# Fitting an antibody Fv to a sigma-70 region 4 domain

The binder covers a mostly helical surface, broken by short loops, on an RNA polymerase sigma-70 region 4 domain-containing protein from Oscillospiraceae. The structures and binding effects described here all come from computation, not from experiments.

Target: MFTAADQLSQLPHLRREIGQLQRRIETLRDQVVYTADRVQSSQRQFPYRAGTVRIVGLDMQHSESRRYQQQIAGLLAVLRQRQRRLLQLAAALEKQIAALPDSRHRQVLTLRFIEGLTAAQTAQVMDYSHRQVDRLQKEAAAQLRR

Starting Fv: VH: QVQLQQSGAELVRPGTSVKISCKASGYTLKHIVIGWVKQRPGHGLEWIGDIILNKGKTNYNEKFKGKATLTADTSSSTAYMQLSSLTSEDSAVYFCATYTNDQAYWGQGTTLTVSS VL: DIQMTQSSSSFSVSLGDRTTITCKASEDIKKQLAWFQQKPGNAPRLLISGESTLQTGVPSRFSGSGSGKDYTLSITSLQTEDVATYYCQQLRSRQLTFGGGTKLEIK

Predicted starting complex, target first:
């Protein structure tokens, strides 16, 4: 059972995990391109494929390239699951924020936790002092714990 | 997967101006704050200022007011820093960076050499 | 402006030893700081956001702690790849400031 305070604390962790998965996928995609180029030099069969991955001349029986593609597919499934959870968590938090009566409370929590801005950046966007941002954030967070 | 790509190295004469670019891509945030950092050998990192890309709102280190001018082109997602009245003291590597509470992204750096 | 002081400009530390790097703010920064690692020729790398939140891909031997004006970065079992310069940065004020940096070397 997650409180609003628990939900606020989980957003940064989930965003970092998504970033790590994305970087791992890009590294493996570079390996698929490298493998396809080696296979292409031996086969000369296919034009370059436009889009997300350059898989040209890829032999479906080539176990090395197939292994990387299987790893990519697995990581993409995990990535989609984490992105869906991030969206669900953000949407639930946005509903609770929207229920707050003070517009300044709503804005400070949205900037700080939905958009992930620092306190200094939030102060700059809202044209407030950092002490005003701290006060508003504390007040708003206390109302969400209900 | 934010990426920041900076313009290339510059070799310029004293008294001139230079404009360094920083193109942001791969972001989904409504507010992207691009900061600029100067690094001279032996002097560590100095924050110059920052700009909110979608608003053009700037915030400067007092030391760099009059030296640095920050602008942005929202349509191309590019921040610019113009350095004016260049002297040898302005020779440095300049980085652009953006970060949130939980992640940071840095450009590759732009080396500026001011030489007569 | 909030001044950030890293009192040591360099340390020589034995491989496998624990070391700490300190950063002192001129006023309370409410744990709103970041730690960066920079190796020659590279842009800085974020290690720890806030006072203690370890970034993904950063080895668990790195940790951060502190409150108020006083903050530390700890490395519990120094490795050769940890040779770098380490910077703190306060994110409390809109006038962002860095510490002077601490260069970590192997004895």

The site spans target residues P12 to R23 and L111 to D134. Binder residues are marked HC (heavy chain) or LC (light chain) and numbered sequentially along each chain; unmarked residues belong to the target. Each variant is built on and compared with the template, the best design so far.

## Around target Q124

Problem: HC V33 packs against Q121, HC T100 against G116, and LC R94 against A120, A123 and Q124. How do the swaps HC V33T, HC T100S and LC R94K fare together?

Solution: The variant is expected to be a much weaker binder, and it has no reliable placement on the target. Lost packing may contribute, but no swap can be singled out.

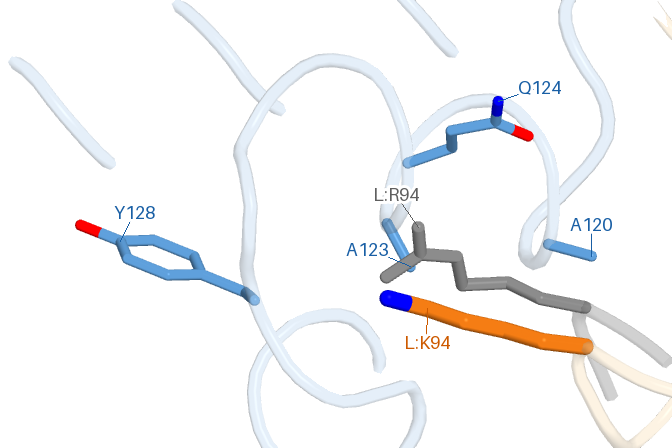
LC R94K, overlaid on the template's pose near A120, A123 and Q124, with the old side chain gray, the new one orange and target residues blue. In every panel, a dashed line is a polar contact in that particular model; a bond that most other predictions lack is treated as absent in the text.

Problem: HC K57 forms a salt bridge with D127, packs against Q124 and hydrogen-bonds to its backbone, while HC N59 only grazes Q124. What follows from HC K57V with HC N59R?

Solution: The pair is predicted to be deleterious, and the pose becomes uncertain. Valine cannot form a salt bridge, and the new arginine apparently does not compensate.

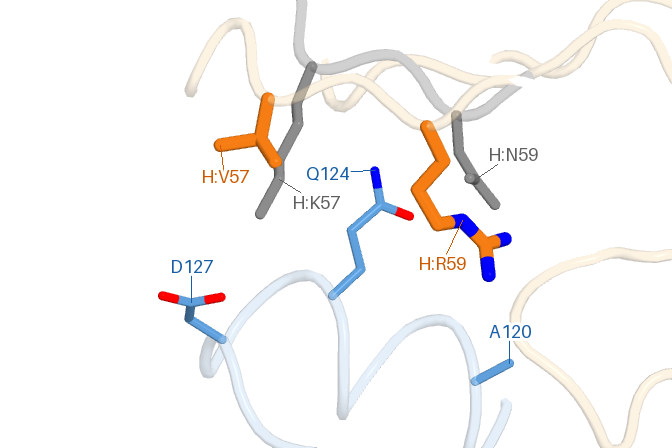
HC K57V and HC N59R beside A120, Q124 and D127.

Problem: HC K57Q puts a neutral polar group in place of that same lysine, and LC S49R changes a framework residue with no lasting target contact. What happens?

Solution: By the model, this variant is less likely to bind, and its placement is again unclear. Both variants lacking HC K57 lose ground, suggesting that a positive charge facing D127 matters, though neither isolates it.

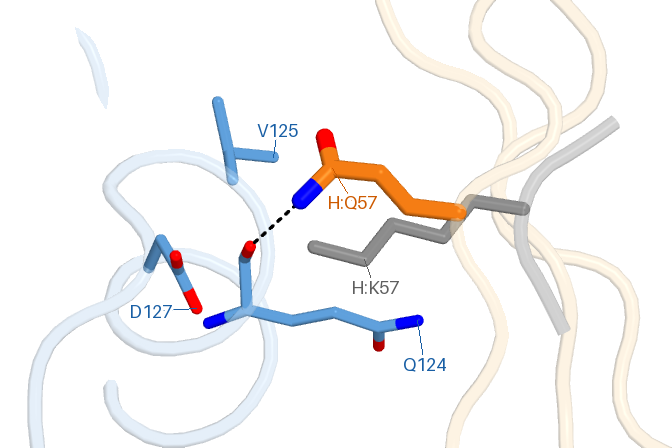
HC K57Q beside Q124, V125 and D127.

## CDR-H3 and the light-chain rim

Problem: The HC Y99 backbone hydrogen-bonds to Q121, HC Q103 bonds to the R15 backbone, and LC Q32 brushes A119 and D134. What do HC Y99R, HC Q103E and LC Q32S do?

Solution: The modelled interface improves, and this variant becomes the template. HC R99 keeps the backbone bond, while HC E103 and LC S32 make no persistent contact. Elsewhere, HC K55 bonds to the V125 backbone, LC T56 bonds to Q20, and LC L91 packs against T118. HC V33 leaves Q121, and HC N101 loses some hydrogen bonds. The benefit may be indirect, since the swapped residues gain no contacts.

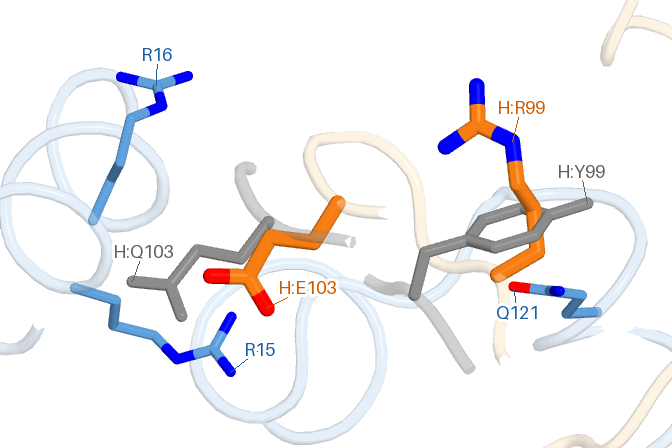
HC Y99R and HC Q103E with R15, R16 and Q121.

Problem: HC K30 skims E115, and in this template LC T53 skims R16. Do HC K30L and LC T53Y change anything?

Solution: The pair is predicted to be neutral, so the template stays. LC Y53 hydrogen-bonds to Q10 and packs against H13, and HC L30 still just grazes E115. HC I52 loses its packing with V125, perhaps offsetting the gains at the rim.

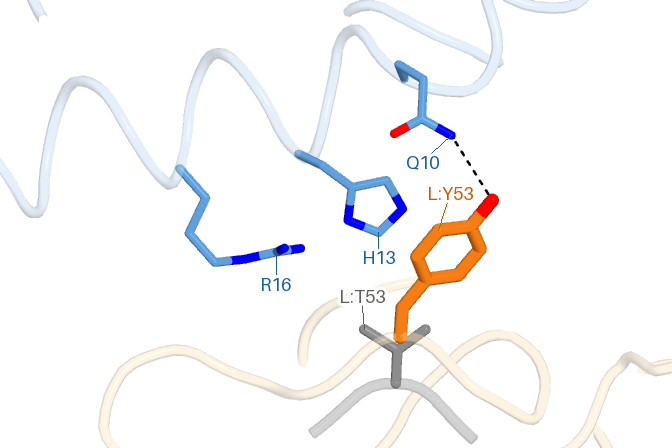
LC T53Y near Q10, H13 and R16.

Problem: HC I52 rests on Q124 and V125, HC N101 bonds backbone to backbone with G116, and LC T56 packs against and hydrogen-bonds to Q20. What about HC I52V, HC N101H and LC T56Q?

Solution: These swaps are expected to reduce affinity sharply, and no dependable pose emerges. The shorter valine may cover V125 poorly, although either companion swap could be responsible.

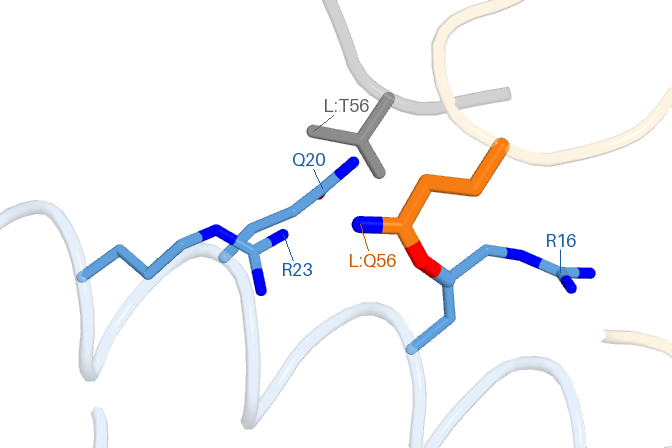
LC T56Q near R16, Q20 and R23.

Problem: LC T56 still holds Q20, while LC R92 now only brushes A120 and H130. How does LC T56H fare alongside the charge reversal LC R92E?

Solution: Predicted affinity hardly moves, and the template is kept. LC H56 packs against Q20 without the hydrogen bond, while the LC E92 backbone bonds to H130. Neither the Q20 bond nor the positive charge seems essential.

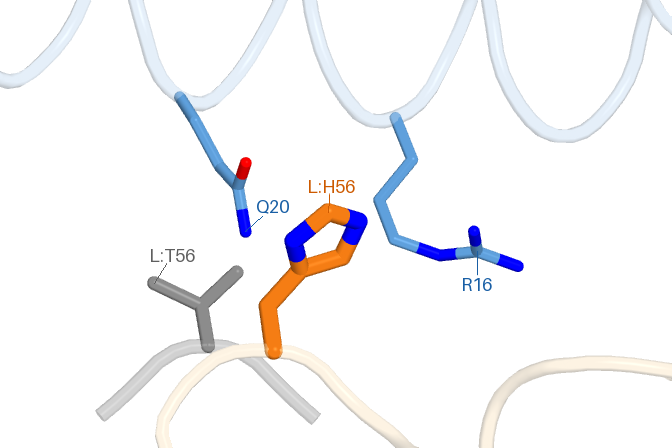
LC T56H beside R16 and Q20.

Problem: HC T100 lightly touches E115 through T118 and Q121, and LC R92 grazes A120 and H130. LC R94 packs against A120, Q121 and Q124, also hydrogen-bonding to Q124. What comes of HC T100L, LC R92Y and LC R94T?

Solution: The variant is expected to be a stronger binder and takes over as the template. LC Y92 packs against H130, LC T94 keeps the packing and bond with Q124, and HC L100 only skims the loop. The pose shifts, bringing HC V33 onto Q121, HC N59 onto Q124 and HC R99 onto T118. LC T56 loses its Q20 bond, and HC K57 and LC L91 lose packing. A ring against histidine and a compact threonine may seat the Fv better, but the credit is shared.

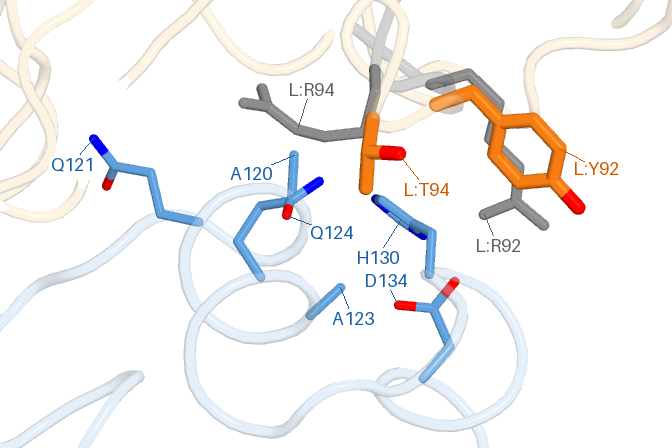
LC R94T and LC R92Y near A120, Q124, H130 and D134.

## Around target E115

Problem: HC K30 packs against E115. HC H31 lies against L111, E115 and V125, hydrogen-bonding to E115 through both backbone and side chain. HC N101 packs against and bonds to R15, and pairs with the G116 backbone. What do HC K30I, HC H31N and HC N101Y bring?

Solution: The modelled interface deteriorates badly, leaving no trustworthy pose. All the swaps fall near E115 and G116, so their combination may disturb the fit there.

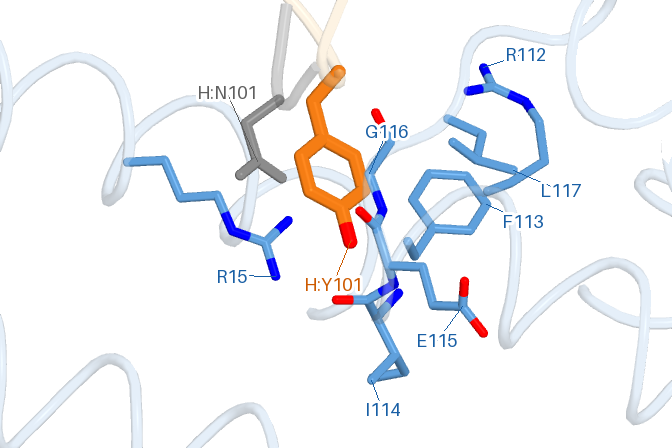
HC N101Y overlaid on the template's pose near R15, I114, E115 and G116.

Problem: HC H31 holds L111, E115 and V125, and HC D102 forms a salt bridge with R16. What is the effect of HC H31S with HC D102G?

Solution: The model makes this variant far less likely to bind and cannot place it with confidence. Serine is probably too short to reproduce the histidine's contacts, while glycine removes the charge and may loosen CDR-H3.

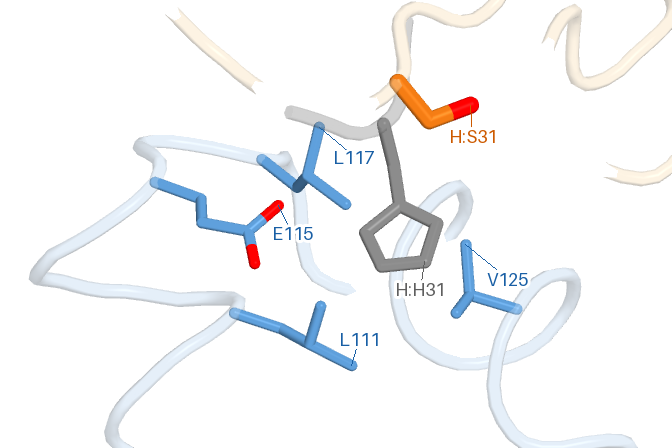
HC H31S overlaid on the template's pose among L111, E115, L117 and V125.

Problem: HC I52 sits on Q124 and V125, HC R99 packs against T118 and bonds to Q121 through its backbone, and LC Y92 meets H130. How do HC I52F, HC R99T and LC Y92F fare?

Solution: The set is predicted to be strongly deleterious, with no settled binding mode. Phenylalanine may crowd V125, or threonine may fall short of T118.

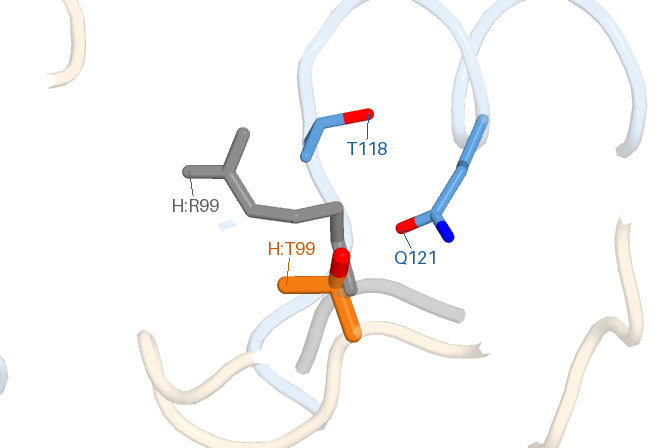
HC R99T overlaid on the template's pose beside T118 and Q121.

Problem: HC L29 now has no lasting target contact, and the LC L91 backbone hydrogen-bonds to H130. What happens with HC L29P and LC L91D?

Solution: The swaps are expected to enhance affinity, and both enter the template. HC P29 packs against E115, the HC K30 backbone bonds to E115, and HC L100 and HC Q1 settle on G116 and G19 respectively. LC D91 only grazes T118, A120 and H130, and LC T56 lets go of R23. Proline may hold CDR-H1 in a shape that suits E115, though its effect is not isolated.

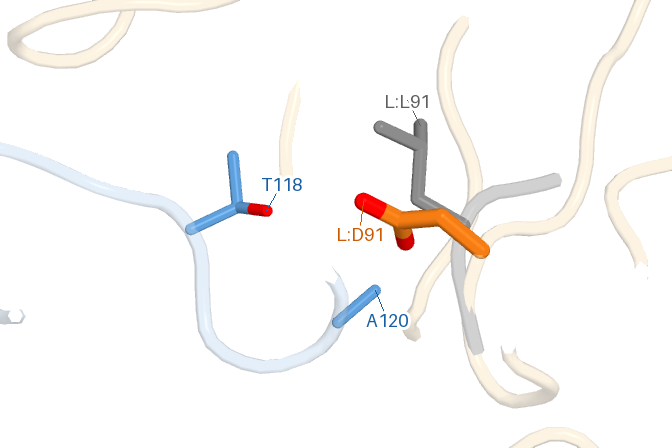
LC L91D near T118 and A120.

## The loops facing G116 and H130

Problem: HC K55 brushes V125, HC L100 packs against G116, and LC S32 brushes H130. What results from HC K55S, HC L100V and LC S32Q?

Solution: The variant is about as likely to bind, by the model, and the template stands. LC Q32 packs against H130 and HC P29 reaches L117. However, HC S55 loses touch, HC V100 only skims the loop, HC Q1 leaves G19, and HC E103 loses a salt bridge it has formed with R16. Gains and losses plausibly cancel.

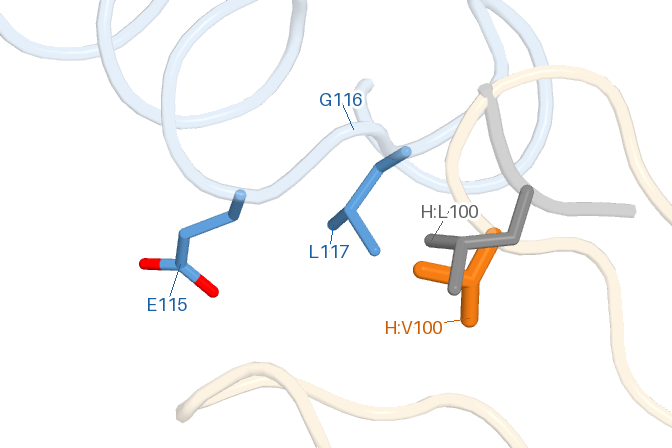
HC L100V beside E115, G116 and L117.

Problem: HC I52 covers Q124 and V125, HC N101 packs against R15 and pairs with the G116 backbone, and LC Y92 rests on H130. What about HC I52K, HC N101S and LC Y92F?

Solution: A much weaker binder is expected, and its position is unresolved. Every variant replacing HC I52 fares badly, suggesting that isoleucine's shape and nonpolar surface suit V125, though other swaps always accompany the change.

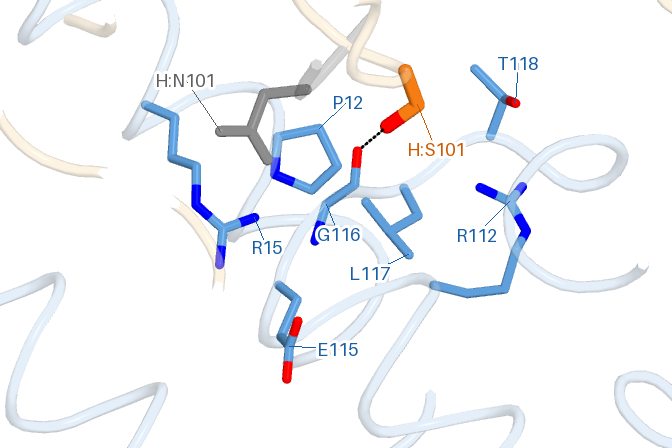
HC N101S near R15, E115, G116 and L117.

Problem: HC H31 still holds L111, E115 and V125, HC N101 meets R15 and G116, and LC Y92 meets H130. How do HC H31N, HC N101Y and LC Y92F behave on this template?

Solution: Together they are predicted to be neutral and are not adopted. HC N31 reproduces the histidine's contacts. HC Y101 keeps the old contacts and adds packing and hydrogen bonds along I114 and E115, while LC F92 packs against H130 and R131. Other contacts trade off, with HC K30 losing its E115 bond and HC N59 gaining one to Q124. The earlier setback with these heavy-chain swaps may therefore reflect HC K30I or the older template.

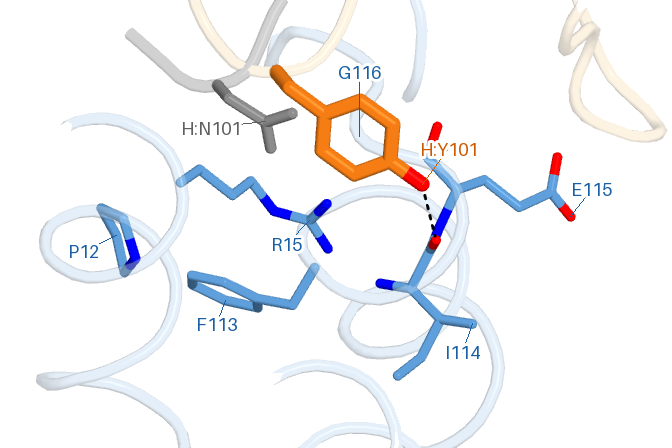
HC N101Y near R15, I114, E115 and G116.

Problem: HC D50 makes only glancing contact with Q124, as LC S32 does with H130. What do HC D50S and LC S32R achieve?

Solution: The modelled interface is essentially no better or worse, so the template remains. HC S50 hydrogen-bonds to Q124 and LC R32 forms a salt bridge with D134, but HC E103 leaves R16 and HC Q1 leaves G19. Gains on one side may cost contacts on the other.

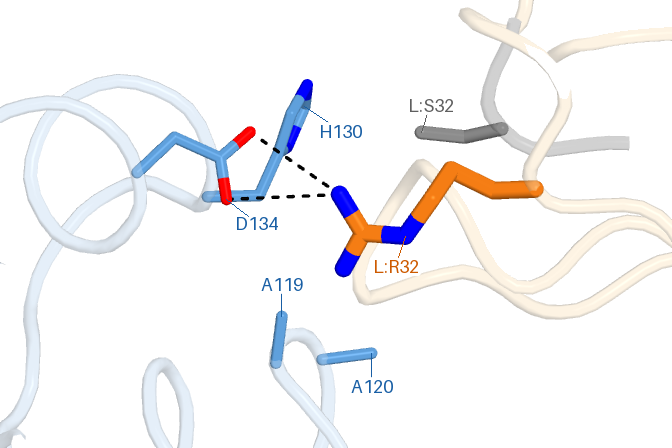
LC S32R near A119, A120, H130 and D134.

## What the target wants

The best design carries HC L29P, HC Y99R, HC T100L, HC Q103E, LC Q32S, LC L91D, LC R92Y and LC R94T. It is expected to be a much stronger binder than the starting Fv, with moderate confidence in the modelled interface.

Best design: VH: QVQLQQSGAELVRPGTSVKISCKASGYTPKHIVIGWVKQRPGHGLEWIGDIILNKGKTNYNEKFKGKATLTADTSSSTAYMQLSSLTSEDSAVYFCATRLNDEAYWGQGTTLTVSS VL: DIQMTQSSSSFSVSLGDRTTITCKASEDIKKSLAWFQQKPGNAPRLLISGESTLQTGVPSRFSGSGSGKDYTLSITSLQTEDVATYYCQQDYSTQLTFGGGTKLEIK

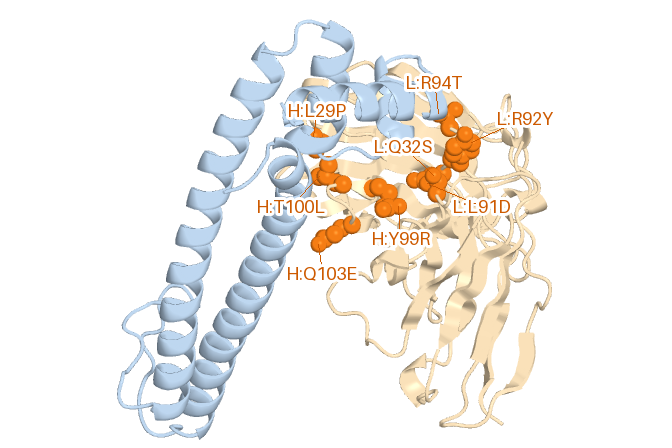
The whole complex, with the target pale blue, the binder pale orange and side chains that differ from the start as orange spheres.

The predictions favor a heavy chain fitted closely around E115 to V125. That means proline at HC 29, histidine or asparagine at HC 31 to hydrogen-bond with E115, isoleucine at HC 52 over V125, and lysine at HC 57 facing D127. In CDR-H3, they favor backbone bonds from HC 99 to Q121 and HC 101 to G116, with acidic side chains at HC 102 and HC 103 facing R16. On the light chain, an aromatic ring at LC 92 suits H130, and threonine at LC 94 suits Q124.

Because the swaps come in groups, these preferences are inferences. The predictions argue against replacing HC I52, removing the charge of HC K57, or shrinking HC H31 and HC D102 together. Extra rim contacts, as with Q10 or D134, bring no predicted gain in variants that lose contacts elsewhere.